The binder, a nanobody, covers a largely helical patch on a bacterial thiamine-binding protein domain-containing protein. Two helical stretches and a short piece of loop present a mix of charged and nonpolar side chains to the binder's three recognition loops, CDR1, CDR2 and CDR3.

Target sequence: MKATAELQVIPIGNGVSVREEVTRVVGLLKAHDFLVETHASGTNIEGEMNAILAAVGQVHEVLHREGSVRLVSYLKLETRTDKEPTLAGKALRNDG

Starting binder sequence: EVQLVESGGGLVQPGGSLRLSCAASGFTFGDYIMSWVRQAPGKGLEWIGRINLAGTTKYNPSLQSLVTISRDNSKNTLYLQMNSLRAEDTATYYCARGGPGDPEILEYWGQGTTVTVSS

The predicted pose of the binder on its target:
Amino acid sequence: MKATAELQVIPIGNGVSVREEVTRVVGLLKAHDFLVETHASGTNIEGEMNAILAAVGQVHEVLHREGSVRLVSYLKLETRTDKEPTLAGKALRNDG
Amino acid sequence: EVQLVESGGGLVQPGGSLRLSCAASGFTFGDYIMSWVRQAPGKGLEWIGRINLAGTTKYNPSLQSLVTISRDNSKNTLYLQMNSLRAEDTATYYCARGGPGDPEILEYWGQGTTVTVSS
């Protein structure tokens, strides 16, 4: 089923910058044919629900292999049965 | 050191099939999108397709019926299966690794393997 989500991946450590890790997250999400929109606090995703969930797991595995020691993620996942969820529809609701 | 080495090229008759291999080393192969690109003599680069970390493929629509991309992460090897080859498929075939932040940017390339389709 189609879903929208917001993913924030937070590397935990002594570093003051996580730009490389955030860039890697976006690259991995783009590879899954999701509609992806990056914001200051995270990344918005539109795609198939189970593919989104699998991609979150993959992001953690890849970042750990590339040197991240501890990762915390927040995933807000939205599904509905009355119409298709889209990122464009969310933007109209948040215009305020 | 990132290295990509293509093999399996050679002479093949029209209508024939060929499987190309790309051996990868110097990076965690399973964590990157891998692509195939070809260049016919005297022409520009033509993207063939890519395979993501989960094994999902995307192809150039004009080549989709002729090619299959696969990967074996346990052997660090990317494959290109080509079927029903024609003279216009004569080219040098390259494997390439997608960029970590943008998989459409191809950062590392192999030396290429040449396929000649001729009767």
């Amino acid at each position: 089923m189609k879903a929208t989500a917001e993913l924030q991946v937070i590397p935990i450590g002594n570093g003051v910058s996580v730009r490389e890790e955030v860039t890697r997250v976006v690259g991995l999400l783009k590879a899954h044919d999701f509609l992806v929109e990056t914001h200051a606090s995270g990344t918005n995703i539109e795609g198939e629900m189970n593919a989104i969930l699998a991609a979150v797991g993959q992001v953690h595995e890849v970042l750990h292999r590339e040197g991240s020691v501890r990762l915390v993620s927040y995933l807000k996942l939205e599904t509905r049965t009355d119409k298709e969820p889209t990122l464009a529809g969310k933007a109209l609701r948040n215009d305020g | 050191e990132v290295q990509l080495v293509e093999s399996g090229g050679g002479l093949v008759q029209p209508g024939g099939s060929l499987r190309l291999s790309c051996a990868a080393s110097g990076f965690t192969f399973g964590d990157y999108i891998m692509s195939w690109v070809r260049q016919a003599p005297g022409k520009g680069l033509e993207w063939i397709g890519r395979i993501n970390l989960a094994g999902t493929t995307k192809y150039n629509p004009s080549l989709q019926s002729l090619v299959t991309i696969s990967r074996d992460n346990s052997k660090n090897t990317l494959y290109l299966q080509m079927n029903s080859l024609r003279a216009e498929d004569t080219a040098t075939y390259y494997c390439a690794r997608g960029g970590p932040g943008d998989p459409e940017i191809l950062e590392y390339w192999g030396q290429g393997t040449t396929v000649t389709v001729s009767s």

All structures and binding outcomes here are predictions, with no measurements behind them. Each trial makes one or more swaps in the best design so far and is judged against it.

In CDR2, binder Asn52 hydrogen-bonds to the backbone of target Ala31. Is predicted binding better after p.Asn52Tyr, or not? Not better; it is about the same, so Asn52 stays. The tyrosine rests against target Ala31 and His32, and binder Leu53 also reaches that alanine. These gains may offset the lost hydrogen bond and reduced packing at target Gly27 and Arg65.

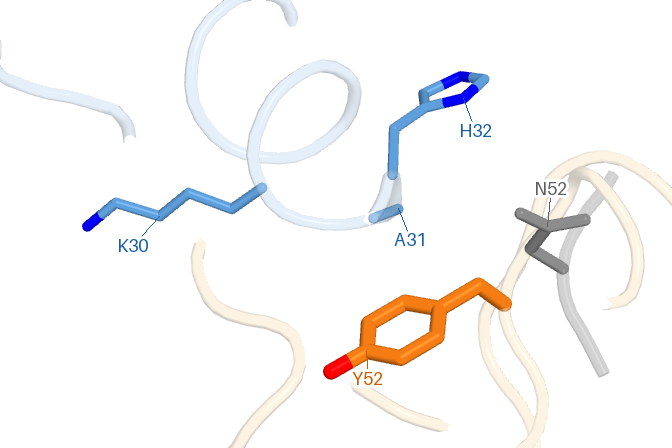
The p.Asn52Tyr swap, with the old side chain in gray, the new one in orange, and target Lys30, Ala31 and His32 in blue. The close-ups each come from a single predicted structure, whose polar contacts are dashed; a bond that most other predictions lack is treated as absent in the text.

In CDR3, binder Pro103 lies against target Gly27, Lys30 and Ala31. Tighter or looser binding after p.Pro103Leu? Looser, by prediction, and the swap is dropped. The variant cannot be placed reliably, so its contacts are unknown. Proline's compact, rigid ring may suit this stretch of helix better than a flexible leucine.

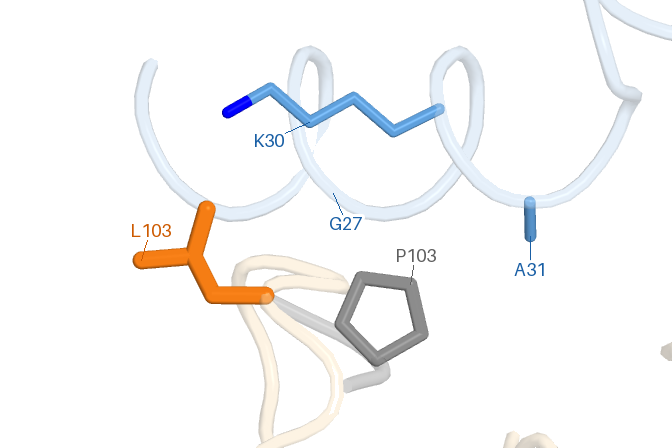
The p.Pro103Leu variant laid onto the earlier design's pose, beside target Gly27, Lys30 and Ala31.

In CDR1, binder Asp31 forms a salt bridge with target Arg65, touches that residue and Val62, and sits near the target's like-charged Glu66. Its backbone hydrogen-bonds to target Arg24. Binder Ala54 and Lys58 only graze target Gln58 and Asp33, respectively. Is the variant with p.Asp31Gln, p.Ala54Asn and p.Lys58Asn predicted to bind more strongly? No, it appears to bind far more weakly and is set aside. No dependable pose emerges. Losing the aspartate's charge is a plausible cause, but this trial cannot separate the swaps.

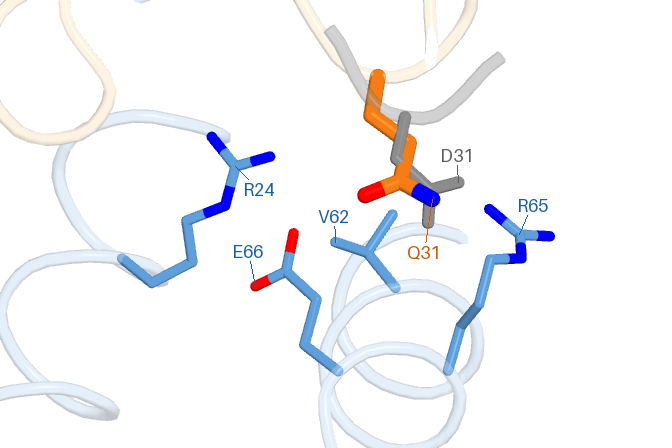
The p.Asp31Gln swap with target Arg24, Val62, Arg65 and Glu66.

Binder Ile33, in CDR1, rests on target Ala31. Is p.Ile33Leu a gain, a loss or a wash? A predicted gain, and Leu33 is carried forward. Leucine touches the same alanine, while binder Asp31 stops packing against target Arg65 but keeps the salt bridge. Leucine's different branching may fit more comfortably, though the contacts do not explain the improvement.

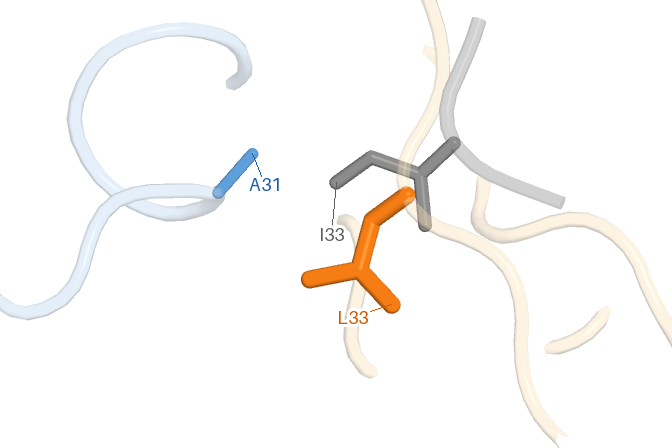
The p.Ile33Leu swap beside target Ala31.

Binder Thr56, in CDR2, just brushes target Asp33. Does p.Thr56Ile strengthen binding? No, computed binding stays about the same, and Thr56 remains. Isoleucine makes equally slight contact, which suggests that neither side chain contributes much here.

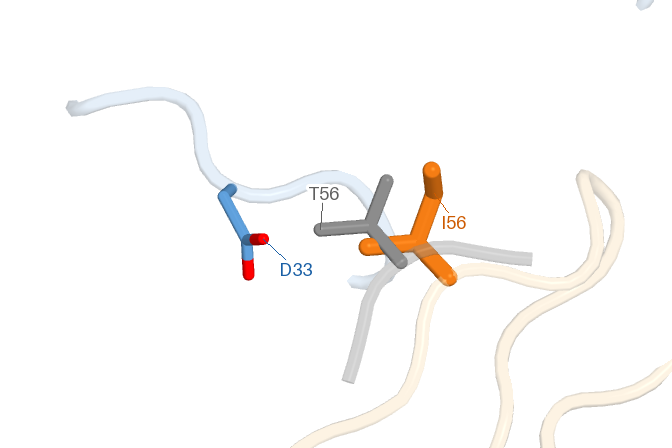
The p.Thr56Ile swap beside target Asp33.

Binder Ala54, in CDR2, makes only glancing contact with target His32. Is predicted binding better after p.Ala54Pro, or not? Better, yes, and Pro54 joins Leu33 in the best design so far. The proline and binder Leu53 both settle against target His32, and Leu53 forms a backbone-to-backbone hydrogen bond with target Ala31. Binder Asn52 shifts its hydrogen bond from that alanine to target Asp33. Proline restricts the backbone, so it may hold CDR2 in a shape that matches the target's loop.

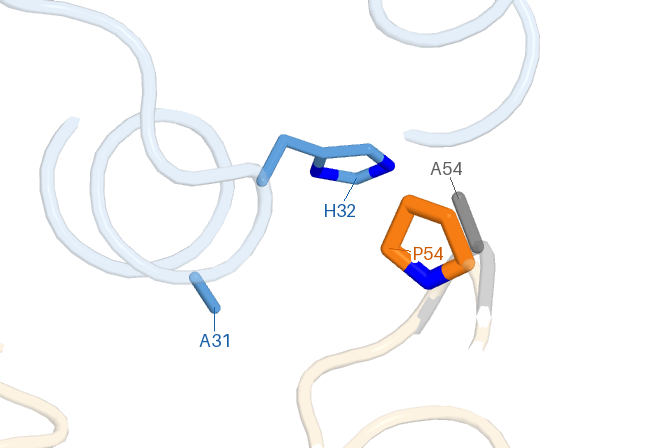
The p.Ala54Pro swap with target Ala31 and His32.

Binder Asp31 pairs with target Arg65, touches target Val62 and bonds through its backbone to target Arg24. Tighter or looser binding after p.Asp31Ile? Much looser, as modelled, so Asp31 stays. Isoleucine keeps only the valine contact. Binder Tyr32 also loses its packing against target Arg24, as does binder Pro103 against target Gly27. Nonpolar contact apparently cannot replace the charge pair and hydrogen bond.

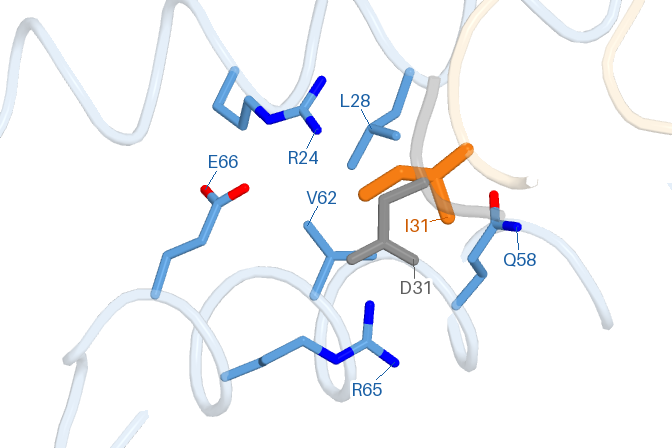
The p.Asp31Ile swap among target Arg24, Leu28, Gln58, Val62, Arg65 and Glu66.

While binder Asp31 engages target Arg24 and Arg65, binder Asn52 hydrogen-bonds to target Asp33, and binder Asp102 skims target Gly27. Is the variant with p.Asp31Trp, p.Asn52Gly and p.Asp102Leu predicted to bind more strongly? No, it appears to bind far more weakly, and none of the swaps is kept. Its position on the target is uncertain. Removing both a salt bridge and a hydrogen-bonding side chain may be responsible, but each swap's share is unknown.

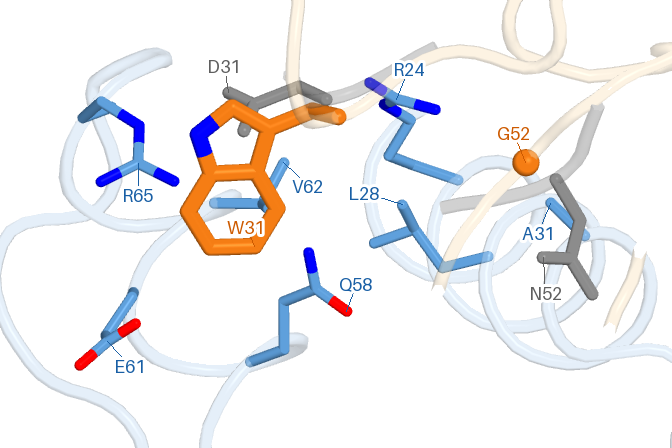
The p.Asp31Trp and p.Asn52Gly swaps laid onto the earlier design's pose, with target Arg24, Leu28, Ala31, Gln58, Glu61, Val62 and Arg65.

Binder Thr56 grazes target Asp33, binder Pro103 covers target Gly27, Lys30 and Ala31, and binder Ile105 has no consistent partner on the target. Taken together, are p.Thr56Lys, p.Pro103Ile and p.Ile105Ala a gain, a loss or a wash? A predicted loss, so all are dropped. Ile103 keeps proline's partners, Lys56 hardly reaches the aspartate, and Ala105 finds no lasting contact. Target Ala31 loses binder Leu33 but gains packing and a hydrogen bond from binder Asn52. Lost proline rigidity could matter, though the contacts single out no cause.

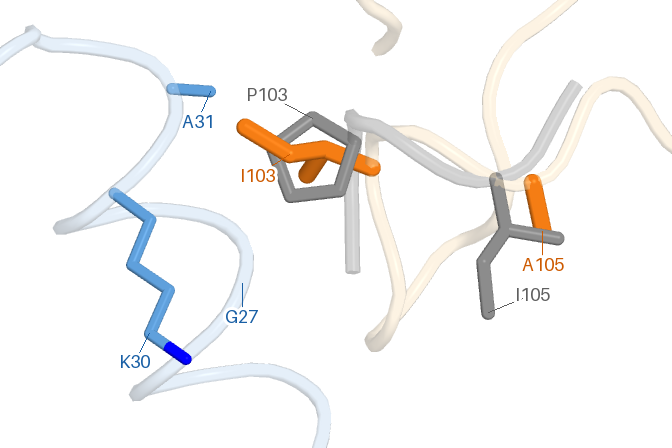
The p.Pro103Ile and p.Ile105Ala swaps with target Gly27, Lys30 and Ala31.

The backbones of binder Asp31 and Pro100 both hydrogen-bond to target Arg24, the aspartate also pairs with target Arg65, and binder Pro103 lies over target Gly27, Lys30 and Ala31. Do p.Asp31Tyr, p.Pro100Glu and p.Pro103Ile together strengthen binding? No, predicted binding gets much weaker, and the set is discarded. The binder sits differently, with Tyr31 against target Ala54, Gly57, Gln58 and Glu61, and Ile103 against target Ala31, His32 and Asp33. Binder Glu100 forms salt bridges with both arginines but lies near target Glu66. Replacing two prolines may loosen CDR3 at a cost the new salt bridges do not repay.

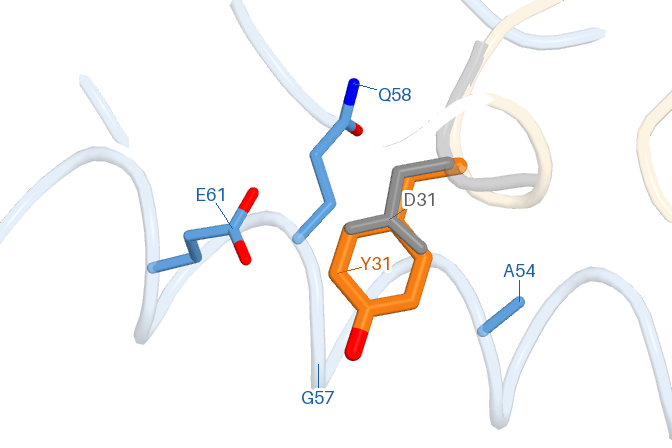
The p.Asp31Tyr swap, with the old binder laid onto the new pose, beside target Ala54, Gly57, Gln58 and Glu61.

Binder Asp31 touches nonpolar target Val62 as well as the two arginines. Is predicted binding better after p.Asp31Leu, or not? It is far worse, and Asp31 stays. There is no trustworthy pose to inspect. Leucine roughly resembles aspartate in shape, so the missing charge is a likely reason.

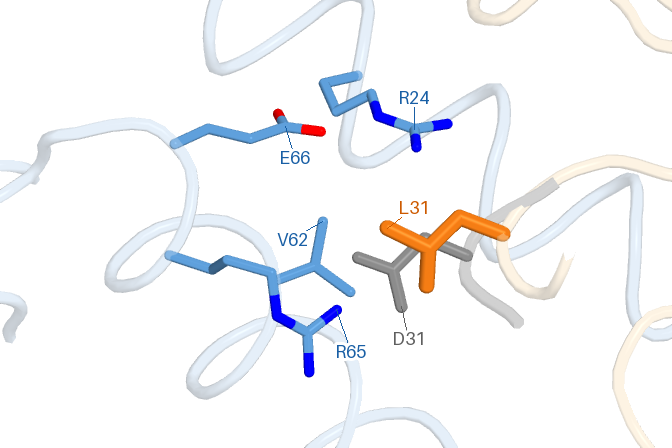
The p.Asp31Leu swap with target Arg24, Val62, Arg65 and Glu66.

Binder Asp31 sits close to both positive Arg65 and negative Glu66 on the target. Tighter or looser binding after p.Asp31Trp? Looser, according to the prediction, and the swap is not kept. Tryptophan spreads over target Glu61, Val62 and Arg65, but the salt bridge and the hydrogen bond to target Arg24 disappear, and binder Pro103 leaves target Gly27. The broad ring probably recovers only part of what is lost.

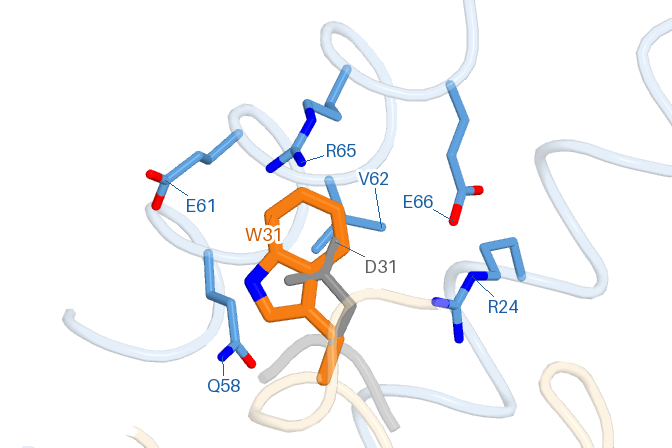
The p.Asp31Trp swap among target Arg24, Gln58, Glu61, Val62, Arg65 and Glu66.

Binder Asp31 holds target Arg65 with its side chain and target Arg24 with its backbone. Is the variant with p.Asp31Gln alone predicted to bind more strongly? No, it appears to bind far more weakly and is dropped. Glutamine touches only target Val62, and binder Pro103 loses target Gly27. A neutral polar group seems a poor substitute for the charge, and this swap could by itself account for the earlier result with p.Ala54Asn and p.Lys58Asn.

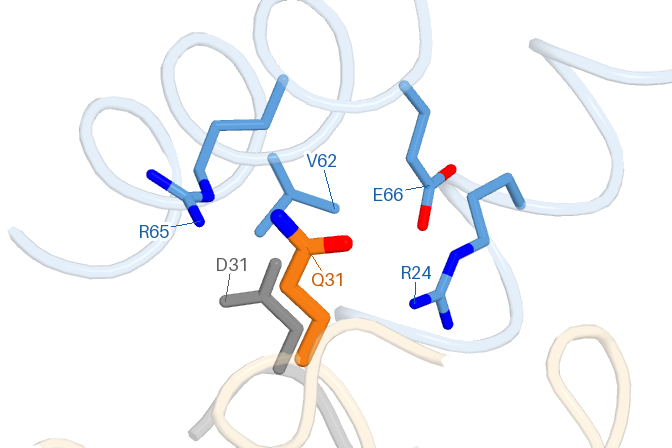
The lone p.Asp31Gln swap with target Arg24, Val62, Arg65 and Glu66.

With binder Asp31 contacting target Arg24, Val62 and Arg65, is p.Asp31Tyr alone a gain, a loss or a wash? A computed loss, so Asp31 remains. Tyrosine preserves the backbone hydrogen bond to target Arg24 and leans on target Val62 and Arg65. As with tryptophan, an aromatic side chain against the arginine may soften the loss of the salt bridge.

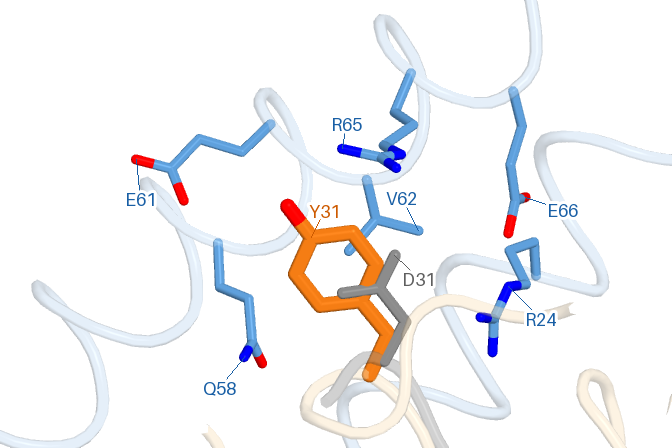
The p.Asp31Tyr swap among target Arg24, Gln58, Glu61, Val62, Arg65 and Glu66.

Binder Leu53 nestles against target His32 and Gln58 and shares a backbone hydrogen bond with target Ala31. Does p.Leu53Thr strengthen binding? No, modelled binding gets much weaker, and Leu53 stays. Threonine hydrogen-bonds to target Gln58 but gives up leucine's packing and backbone bond, while binder Asn52 switches from target Asp33 back to target Ala31. The larger, nonpolar leucine probably helps seat the whole of CDR2.

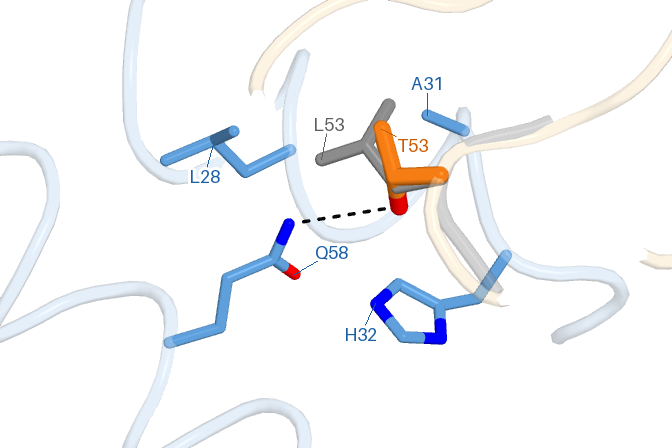
The p.Leu53Thr swap with target Leu28, Ala31, His32 and Gln58.

The ring of binder Pro103 meets target Gly27, Lys30 and Ala31. Is predicted binding better after p.Pro103Tyr, or not? It is far worse, so Pro103 is retained. Tyrosine keeps the lysine and alanine contacts but misses the glycine, while binder Asn52 gains a hydrogen bond to the backbone of target Ala31. Glycine lets a partner come close to a helix, and compact proline may use that space better than a bulky aromatic ring.

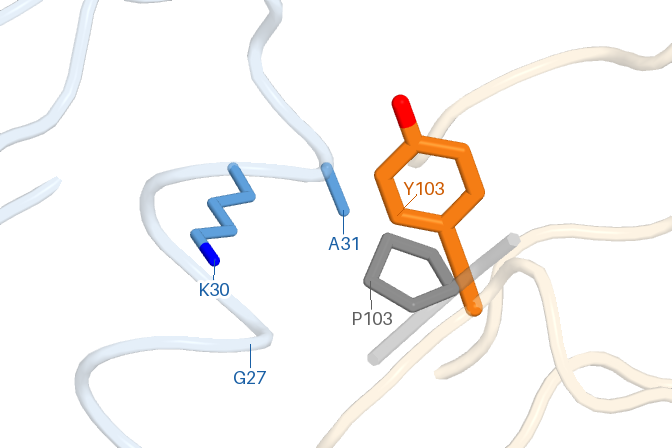
The p.Pro103Tyr swap beside target Gly27, Lys30 and Ala31.

The carboxylate of binder Asp31 pairs with target Arg65, alongside that residue's contacts with target Arg24 and Val62. Tighter or looser binding after p.Asp31Asn? Much looser, by prediction, and the swap is dropped. Only the valine contact survives. Asparagine is nearly the same size and shape as aspartate, making this the clearest suggestion that the charge itself matters.

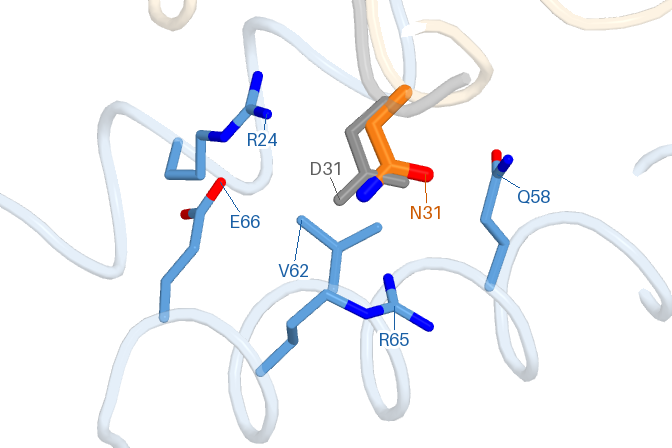
The p.Asp31Asn swap among target Arg24, Gln58, Val62, Arg65 and Glu66.

Binder Thr28 lightly brushes target Arg65, and binder Arg50 forms a salt bridge with target Asp33, which binder Thr56 only grazes. Is the variant with p.Thr28Asp, p.Arg50Lys and p.Thr56Ser predicted to bind more strongly? Yes, it appears to, and all three swaps are kept. Ser56 hydrogen-bonds to target Asp33, Lys50 makes no steady contact, and binder Asn52 gains packing against target Ala31. Asp28 scarcely meets target Arg65, though their opposite charges may attract. The new contacts may outweigh the lost salt bridge, but no single swap can take the credit.

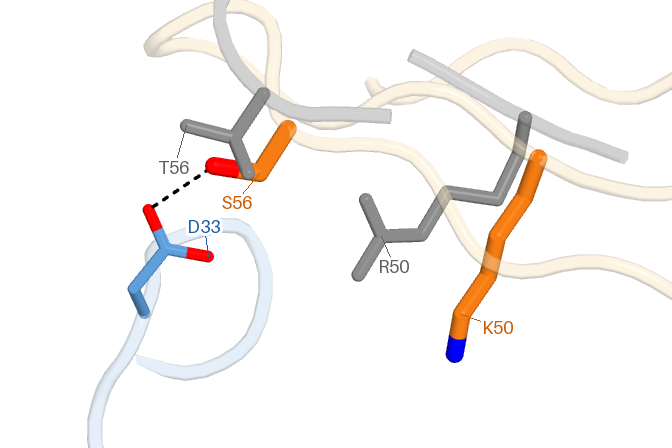
The p.Thr56Ser and p.Arg50Lys swaps beside target Asp33.

The best design overall carries p.Thr28Asp, p.Ile33Leu, p.Arg50Lys, p.Ala54Pro and p.Thr56Ser. It is predicted to bind far better than the starting design, and its interface is modelled with confidence.

Final binder sequence: EVQLVESGGGLVQPGGSLRLSCAASGFDFGDYLMSWVRQAPGKGLEWIGKINLPGSTKYNPSLQSLVTISRDNSKNTLYLQMNSLRAEDTATYYCARGGPGDPEILEYWGQGTTVTVSS

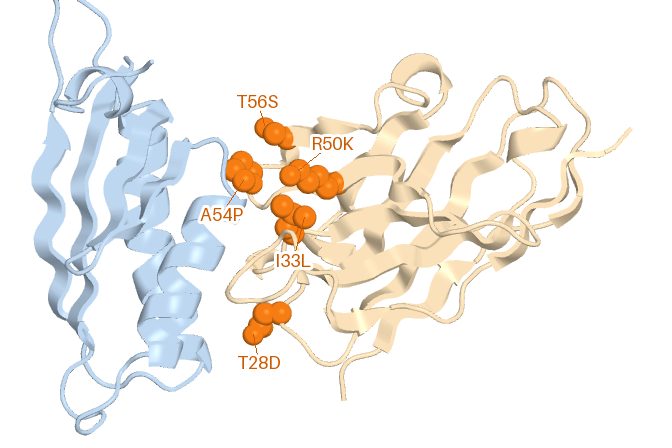
The whole final complex, with the target in pale blue, the binder in pale orange and the side chains that differ from the start as orange spheres.

In CDR1, the predictions favor aspartate at binder position 31, paired with target Arg65 despite the nearby target Glu66. Neutral amides and aliphatic side chains there cost a great deal, and aromatic ones cost less but still fall short. Leucine is preferred to isoleucine at binder position 33, over target Ala31.

In CDR2, they favor nonpolar Leu53 and rigid Pro54 against target His32, and weigh heavily against shrinking that leucine to threonine. Binder Asn52 and Ser56 supply hydrogen bonds to target Asp33, although tyrosine at 52 and isoleucine at 56 make little difference in earlier designs. Ser56 is supported only together with binder Asp28 and Lys50.

In CDR3, they favor compact Pro103 over target Gly27, Lys30 and Ala31, where every variant with a larger side chain fares worse. Binder Pro100, never swapped alone, joins binder Tyr32 and the backbone of Asp31 around target Arg24. Above all, the predictions argue against giving up the binder's negative charge at position 31, its leucine packing at 53 or its proline at 103.